# A minibinder for a clostridial macro domain protein

The target is a macro domain-containing protein from Clostridium sp., and the sequence used may be a single domain of it. The site is largely helical, with histidine, arginine and lysine side chains alongside tyrosines and neighbouring loops.

Target sequence: MTEMDLIMDEYLQEHFVNNPERSFKRYVEHRINDLIMSGEFEHPYNIYKRGNIDRRVHSKLKKVGDRYRPTKAIALAYCIALGLTEEEAEDLLYLAGYHFEDACLNDQIVKCCLEQQVYSASVVNTYIYRFSEVYGMKPTLVGSFPREA

Starting binder, 92 residues: MKEMLELIGKLSPIQAEKLIDELEDEMGGKVDEVLQFLKNVYEASNEEQKKIFKSKMPDVVYSFEKVDVPLSKEQEAALGELFLKLLEKYAQ

Backbone model:
């Protein structure tokens, strides 16, 4: 065993093995549990509905597990459904391999909605439609769609 | 079919959630096929039975407009048999 093998093993233990919040699935499930246990919501369905997240989507998250990698549209829908701040949303997007882009109109609209505590994908999508038209850009809606899986 | 719909009415929403989760697991994670089967059962039911379906499995019913996959005769038969087995398990 080389010195580098020992260094790599210790590094991976700390940063990969012992990092319990490293997956998109675990973040989502932990936050849902907190919302239910706080009494803010009675059933996870009431949370998913806010993001237009149907059974196809949330069942696949559960079945695929820690390797679940949604589309950005679905990841943003979870940010809205979970009632995240923009800082929390940045963390969740990162776990899916995304980030808010400064030059992306869609991302700025979503960030503004999160800041104003607009936790409805339907409402967010109305703003995406309206302001994408104002700026002559193609709208990219958040949420789940028939061909998303 | 009549037996399935009667047993659905006996479920609590929590029992329904566990049942559907187990059905998806038993089908190897083929979520869309499970949902298509349930959509077919729902569409074959009358309006009173649809209300029961909505009260017990609202997230499933909500997904139906987004599900459209083919089911073979073998898949539908296997799902029907398994669904009834799980209904009897959970609707005690």
């Amino acid at each position: 065993m080389t010195e580098m093998d020992l260094i790599m093993d210790e590094y991976l233990q700390e940063h990969f093995v012992n990092n319990p919040e490293r997956s998109f699935k675990r973040y989502v499930e932990h936050r849902i549990n907190d919302l239910i246990m706080s009494g803010e919501f009675e059933h996870p369905y009431n949370i998913y509905k806010r993001g237009n997240i149907d059974r196809r989507v949330h069942s696949k998250l559960k079945k695929v597990g820690d390797r679940y990698r949604p589309t950005k549209a679905i990841a943003l829908a979870y940010c809205i459904a979970l009632g995240l701040t923009e800082e929390e949303a940045e963390d969740l997007l990162y776990l899916a391999g995304y980030h808010f882009e400064d030059a992306c109109l869609n991302d700025q609209i979503v960030k503004c909605c999160l800041e104003q505590q607009v936790y409805s994908a339907s409402v967010v999508n109305t703003y995406i439609y309206r302001f994408s038209e104002v700026y002559g850009m193609k709208p990219t809606l958040v949420g789940s769609f028939p061909r998303e899986a | 079919m009549k037996e399935m719909l009667e047993l659905i009415g006996k479920l609590s929403p929590i029992q329904a959630e566990k049942l559907i989760d187990e059905l998806e697991d038993e089908m190897g994670g083929k979520v869309d096929e499970v949902l298509q089967f349930l959509k077919n059962v729902y569409e074959a039911s009358n309006e009173e039975q649809k209300k029961i379906f909505k009260s017990k499995m609202p997230d499933v019913v909500y997904s139906f407009e987004k599900v459209d996959v083919p089911l073979s005769k073998e898949q539908e038969a296997a799902l029907g048999e398994l669904f009834l087995k799980l209904l009897e398990k959970y609707a005690q």

All structures and binding outcomes here come from structure prediction, and none has been measured. Each candidate carries mutations in the binder and is compared with the reference, the best design up to that point.

## Helix 2 and the loop after helix 5

The first candidate is p.Asp25Val + p.Tyr62Thr. Asp25 forms a salt bridge with target Lys63, while Tyr62 hydrogen-bonds to target Asn52 and rests against Asp54. The pair probably gives a worse binder. No reliable pose emerges, and the loss cannot be assigned to either mutation.

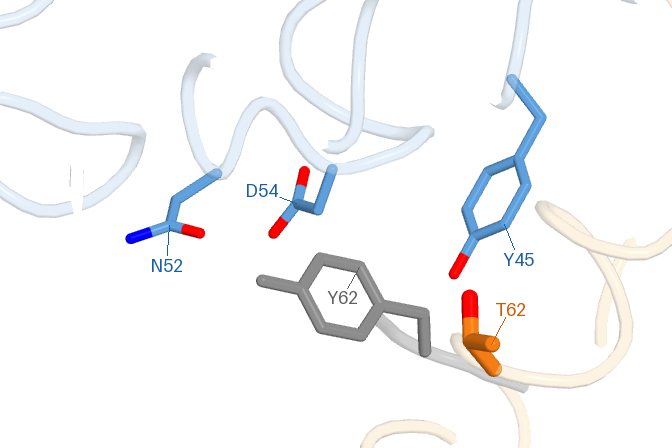
p.Tyr62Thr beside target Tyr45, Asn52 and Asp54, with the old side chain gray, the new one orange and target residues blue. Here and below, any dashes link polar atoms that lie close in one sampled model; only those that persist from model to model count as bonds in the text.

In p.Glu17Trp + p.Ser55Glu, the original Glu17 pairs with target Arg55, and Ser55 has no lasting contact. Adding these mutations should make binding tighter, and the candidate becomes the reference. The pose shifts: Trp17 lies against target His43, Tyr45, Tyr48 and His58, and binder Asp25 and Asp32 now pair with target Lys62 and Arg56. Binder Glu55 stays clear of the target. Burial of the indole among aromatic rings is the likely gain, although it is not tested alone.

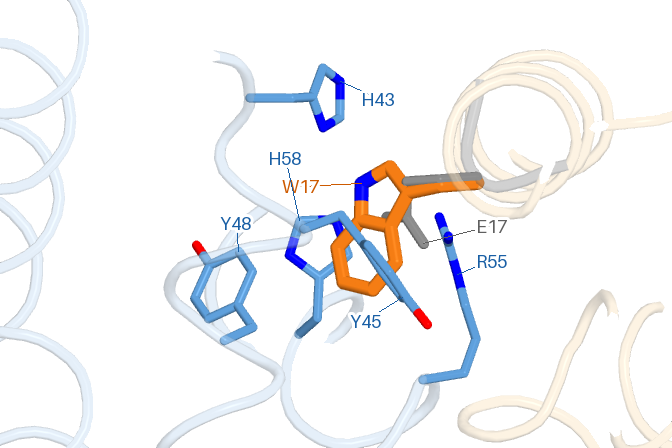
p.Glu17Trp with target His43, Tyr45, Tyr48, Arg55 and His58, the old binder laid onto the new pose.

The mutation p.Ser63Lys replaces a loop serine that hydrogen-bonds to target Asp54 and the backbone of Arg55 and Arg56. It is predicted to be strongly affinity-lowering. The complex cannot be modelled with confidence, perhaps because lysine is too long for the serine's place in this pose.

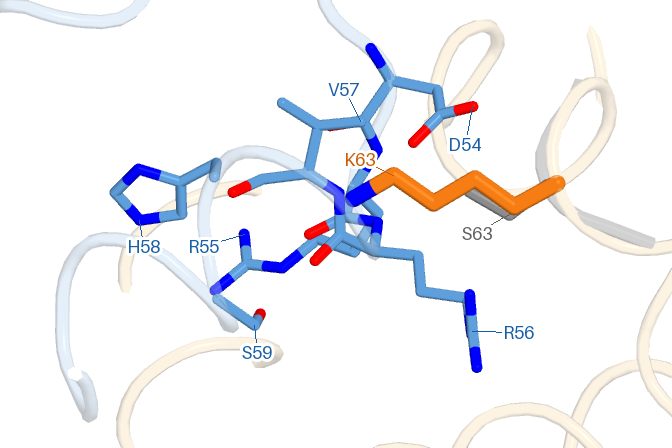
p.Ser63Lys laid onto the earlier pose, beside target residues Asp54 to Ser59.

## The acidic side chains and their neighbours

Binder Asp21 bridges target Arg55 and Lys62 and hydrogen-bonds to His58. Lengthening it with p.Asp21Glu probably gives a much worse binder. Of those partners, glutamate keeps only Lys62. The charge is unchanged, so the extra methylene presumably misplaces the carboxylate.

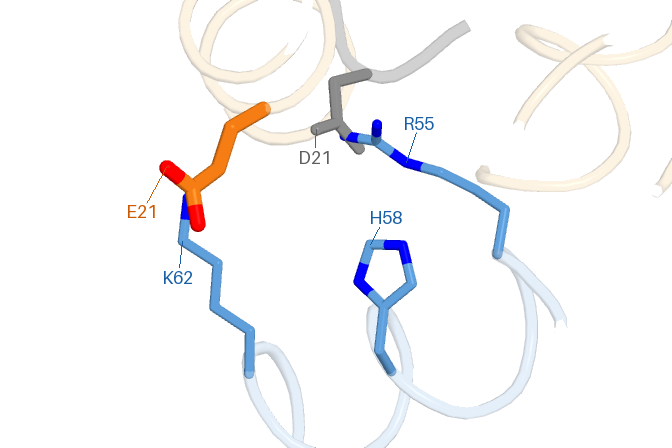
p.Asp21Glu with target Arg55, His58 and Lys62.

The candidate p.Asp59Trp alters a helix 5 residue that lies against target Asp54 and Arg55, with a backbone-to-backbone hydrogen bond to the latter. Binding should be far weaker. Tryptophan touches target Tyr45 and Arg55 but loses that bond, suggesting that its bulk prevents a close approach.

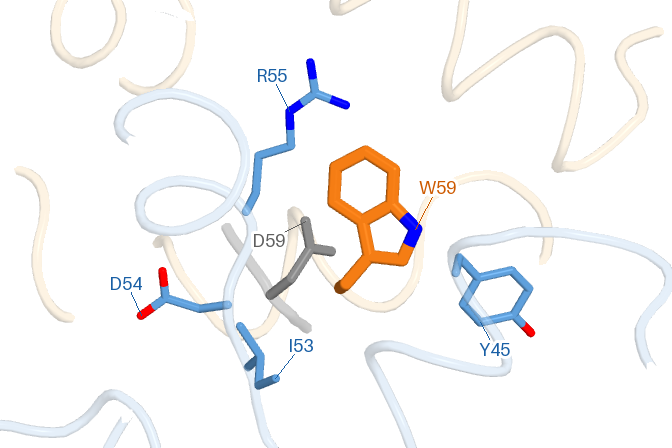
p.Asp59Trp with target Tyr45, Ile53, Asp54 and Arg55.

In p.Asp21Glu + p.Lys66Glu, the Asp21 network is altered along with Lys66, which pairs with target Asp54 and bonds to the Ser144 backbone. The variant is predicted to lower affinity sharply. Glu21 again holds only target Lys62, and Glu66 moves to target Arg56. Since p.Asp21Glu is very costly alone, this says little about position 66.

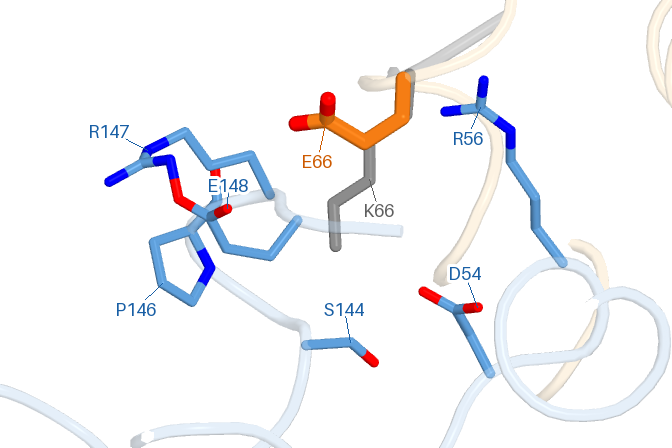
p.Lys66Glu with target Asp54, Arg56, Ser144, Pro146, Arg147 and Glu148.

The candidate p.Pro13Ile + p.Asp59Glu changes a proline resting on target Tyr45 and the aspartate beside target Arg55. It is probably a worse binder. Ile13 touches target His43, while Glu59 meets target Tyr45 and gains a salt bridge to Arg55 but loses the backbone bond. A longer residue 59 may again fit poorly, though either mutation could be responsible.

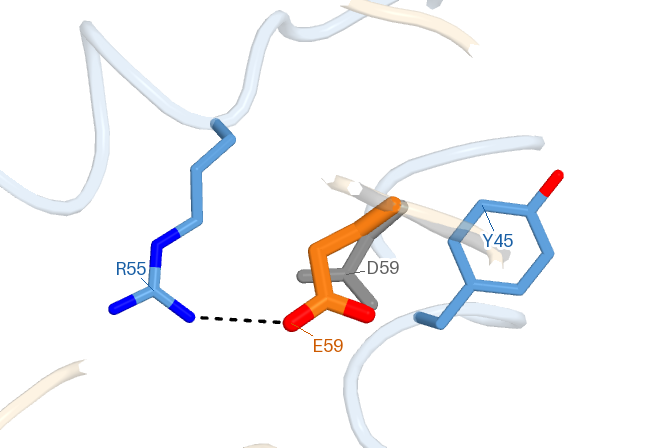
p.Asp59Glu with target Tyr45 and Arg55, the old binder laid onto the new pose.

Binder Glu24 pairs with target Arg55 and Lys62 and hydrogen-bonds to Ser59. Introducing p.Glu24Ser should make binding much weaker. No dependable pose is found, plausibly because a short, neutral side chain can replace neither salt bridge.

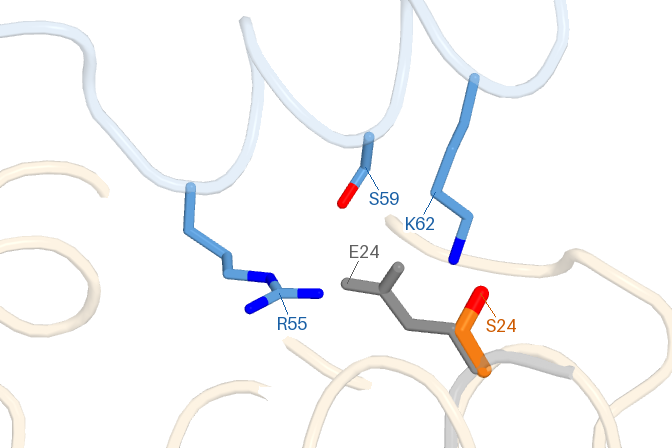
p.Glu24Ser laid onto the earlier pose, with target Arg55, Ser59 and Lys62.

The pair p.Asp59Arg + p.Ser63Ala changes two residues that hydrogen-bond to the target's Asp54 to Arg56 stretch. It is computed to be strongly affinity-lowering. The pose becomes uncertain. Arginine may repel target Arg55, and alanine has no hydroxyl to offer, but the two effects are not separated.

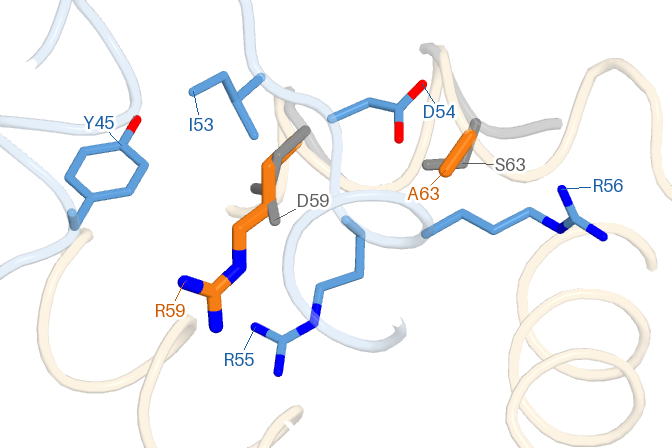
p.Asp59Arg + p.Ser63Ala laid onto the earlier pose, with target Tyr45, Ile53, Asp54, Arg55 and Arg56.

In p.Asp21Asn + p.Ser63Lys, Asp21 contacts target Arg55, His58 and Lys62 beforehand, and Ser63 contacts target Asp54 to Arg56. The result is probably a worse binder. It docks differently, with Asn21 grazing target Lys49 and Lys63 of the binder reaching target Asn52 and Phe145. These contacts apparently do not replace the original networks.

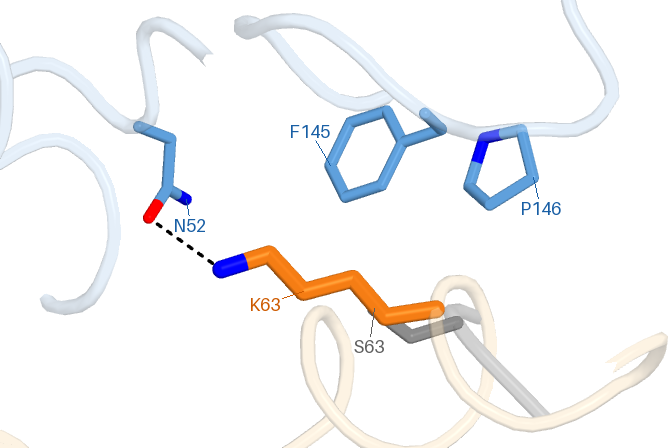
p.Ser63Lys with target Asn52, Phe145 and Pro146, the old binder laid onto the new pose.

## The binder's rim and helix 3

The candidate p.Glu65Asp + p.Ala77Glu changes a loop residue and a helix 6 residue, neither in steady contact with the target. Adding them should tighten binding, and this candidate becomes the reference. Neither new side chain makes a lasting contact, so the interface offers no explanation.

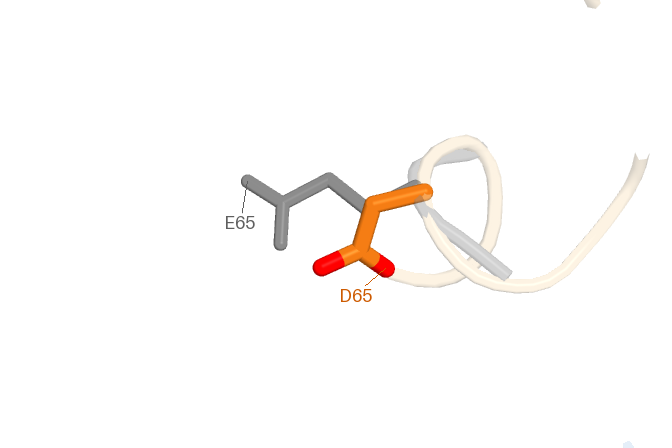
p.Glu65Asp, the old binder laid onto the new pose, with no target residue near enough to draw.

The mutation p.Leu35Val shortens a helix 3 side chain that lies against target Arg56. It is predicted to be affinity-lowering. Valine loses the contact, probably because it cannot reach the arginine.

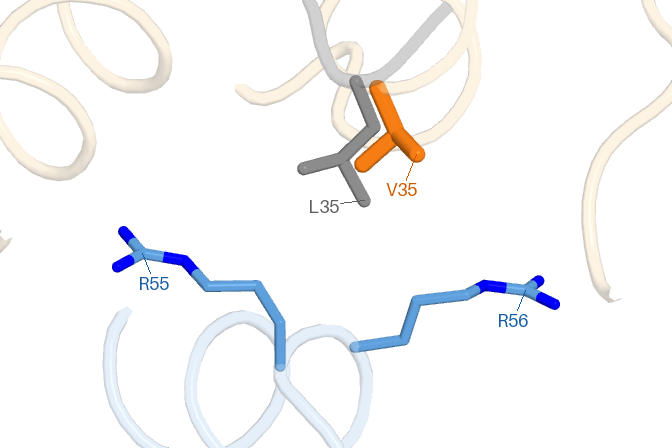
p.Leu35Val with target Arg55 and Arg56.

## Helix 2 and the loops facing the target

With p.Glu24Gln, the residue linking target Arg55, Ser59 and Lys62 keeps its length but loses its charge. This is probably a worse binder. Glutamine still bonds to target Ser59, but both salt bridges disappear, as does binder Asp21's hold on target Lys62. Together with the serine variant, this suggests that the charge matters.

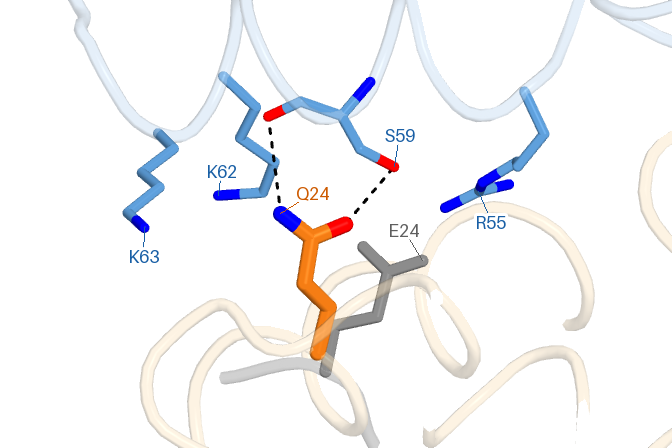
p.Glu24Gln with target Arg55, Ser59, Lys62 and Lys63.

Binder Ile20 rests against target Arg55. Introducing p.Ile20His should make binding much tighter, and the candidate becomes the reference. Histidine keeps the packing and adds a hydrogen bond to the arginine, a likely source of the gain. Elsewhere, binder Ser63 and Phe64 gain bonds to target Asp54, while binder Asp21 loses its salt bridge to target Lys62.

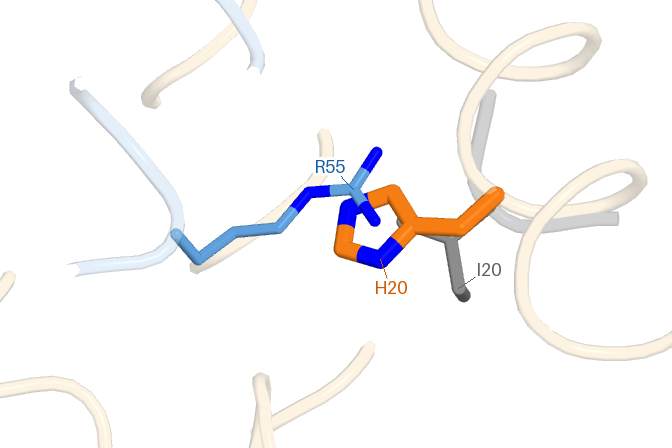
p.Ile20His with target Arg55.

In p.Trp17Gln + p.Phe64Tyr, Trp17 starts among target His43, Pro44, Tyr45, Tyr48, Arg55 and His58, and Phe64 against target Asn52, Asp54, Ser144 and Pro146. The variant is predicted to lower affinity greatly. Gln17 retains only target Pro44, whereas Tyr64 stays engaged and hydrogen-bonds to target Ser144. Loss of the indole is the likelier cause, though it is not isolated.

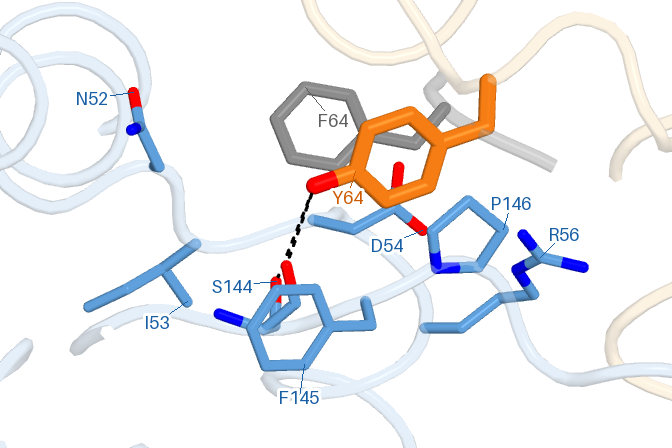
p.Phe64Tyr with target Asn52, Ile53, Asp54, Arg56, Ser144, Phe145 and Pro146.

The mutation p.Ile14Lys replaces a side chain lying on target Pro44. It probably gives a far worse binder. Lysine makes no steady contact, and binder Ser63 loses its bond to target Asp54. A flexible, charged chain seems a poor partner for the nonpolar proline ring.

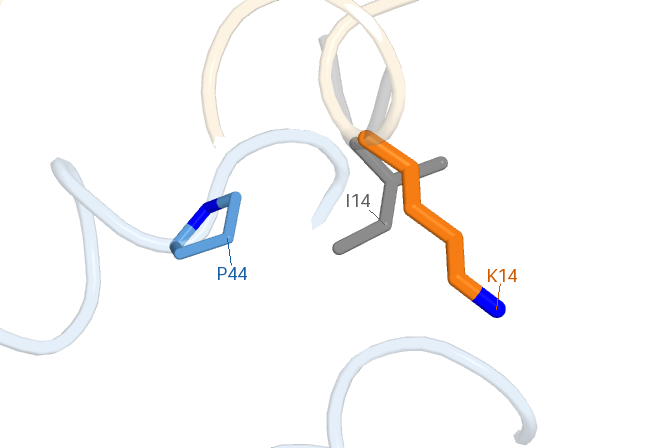
p.Ile14Lys with target Pro44.

The candidate p.Pro13Tyr + p.Asp25Ile alters a proline touching target Glu42 and His43 and an aspartate paired with target Lys62. Binding should be much weaker. No trustworthy pose results. Both nonpolar replacements of Asp25 coincide with a lost pose, hinting that its charge matters, but each comes with a second mutation.

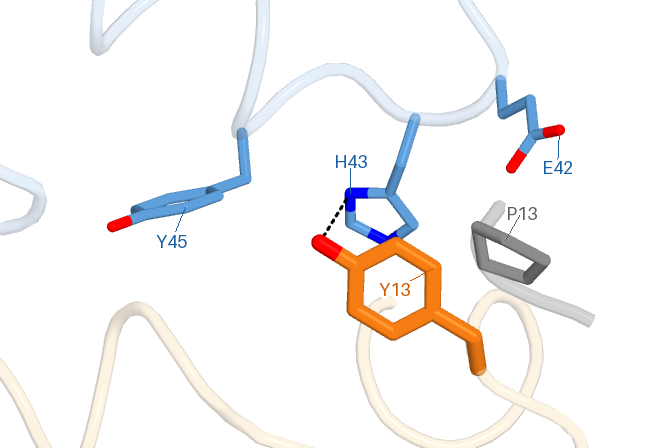
p.Pro13Tyr with target Glu42, His43 and Tyr45.

In p.Lys66Glu + p.Pro70Lys, Lys66 now only brushes target Arg56 and Ala149, and Pro70 has no steady contact. The variant is predicted to be roughly affinity-preserving, and the reference stands. Glu66 grazes target Arg56 and Arg147, and Lys70 stays clear. Both positions appear peripheral in this pose.

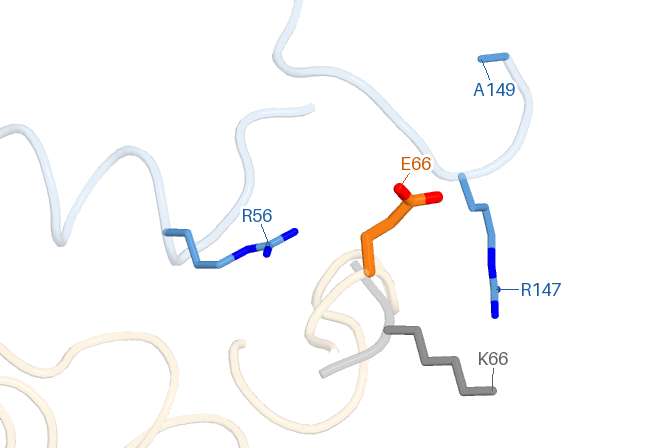
p.Lys66Glu with target Arg56, Arg147 and Ala149.

## The assembled interface

The best design carries p.Glu17Trp + p.Ile20His + p.Ser55Glu + p.Glu65Asp + p.Ala77Glu. Its modelled interface is confident, and it is predicted to bind far better than the starting design.

Final sequence: MKEMLELIGKLSPIQAWKLHDELEDEMGGKVDEVLQFLKNVYEASNEEQKKIFKEKMPDVVYSFDKVDVPLSKEQEEALGELFLKLLEKYAQ

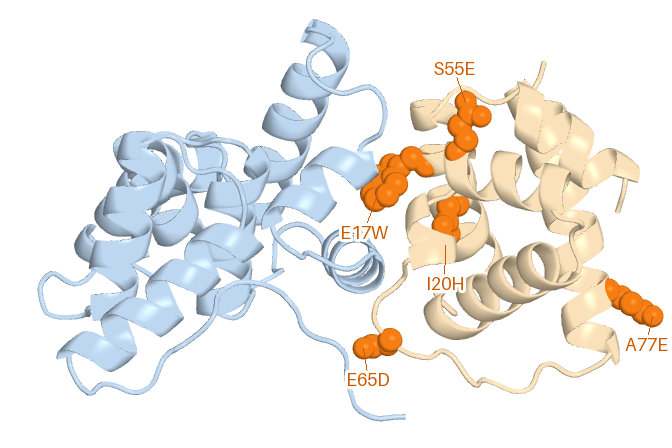
The final complex, target pale blue and binder pale orange, with side chains that differ from the start as orange spheres.

The predictions favor a binder whose helix 2 carries the interface. It needs a large aromatic residue at 17 for the patch around target His43, Tyr45, Tyr48 and His58, a nonpolar Ile14 on target Pro44, and His20 to pack and hydrogen-bond against target Arg55. Aspartate at 21 and glutamate at 24 meet the basic surface of target Arg55 and Lys62, probably helped by binder Asp25.

Around this core, the models favor leucine at 35 against target Arg56, a compact aspartate at 59 beside target Arg55, and a small hydroxyl at 63 for target Asp54. Binder Phe64 and Asp65 also contact the target in the final pose, though their individual worth is untested. The changes to avoid are lengthening Asp21, neutralising Glu24, shortening Leu35, charging position 14, and placing long or bulky side chains at 59 or 63.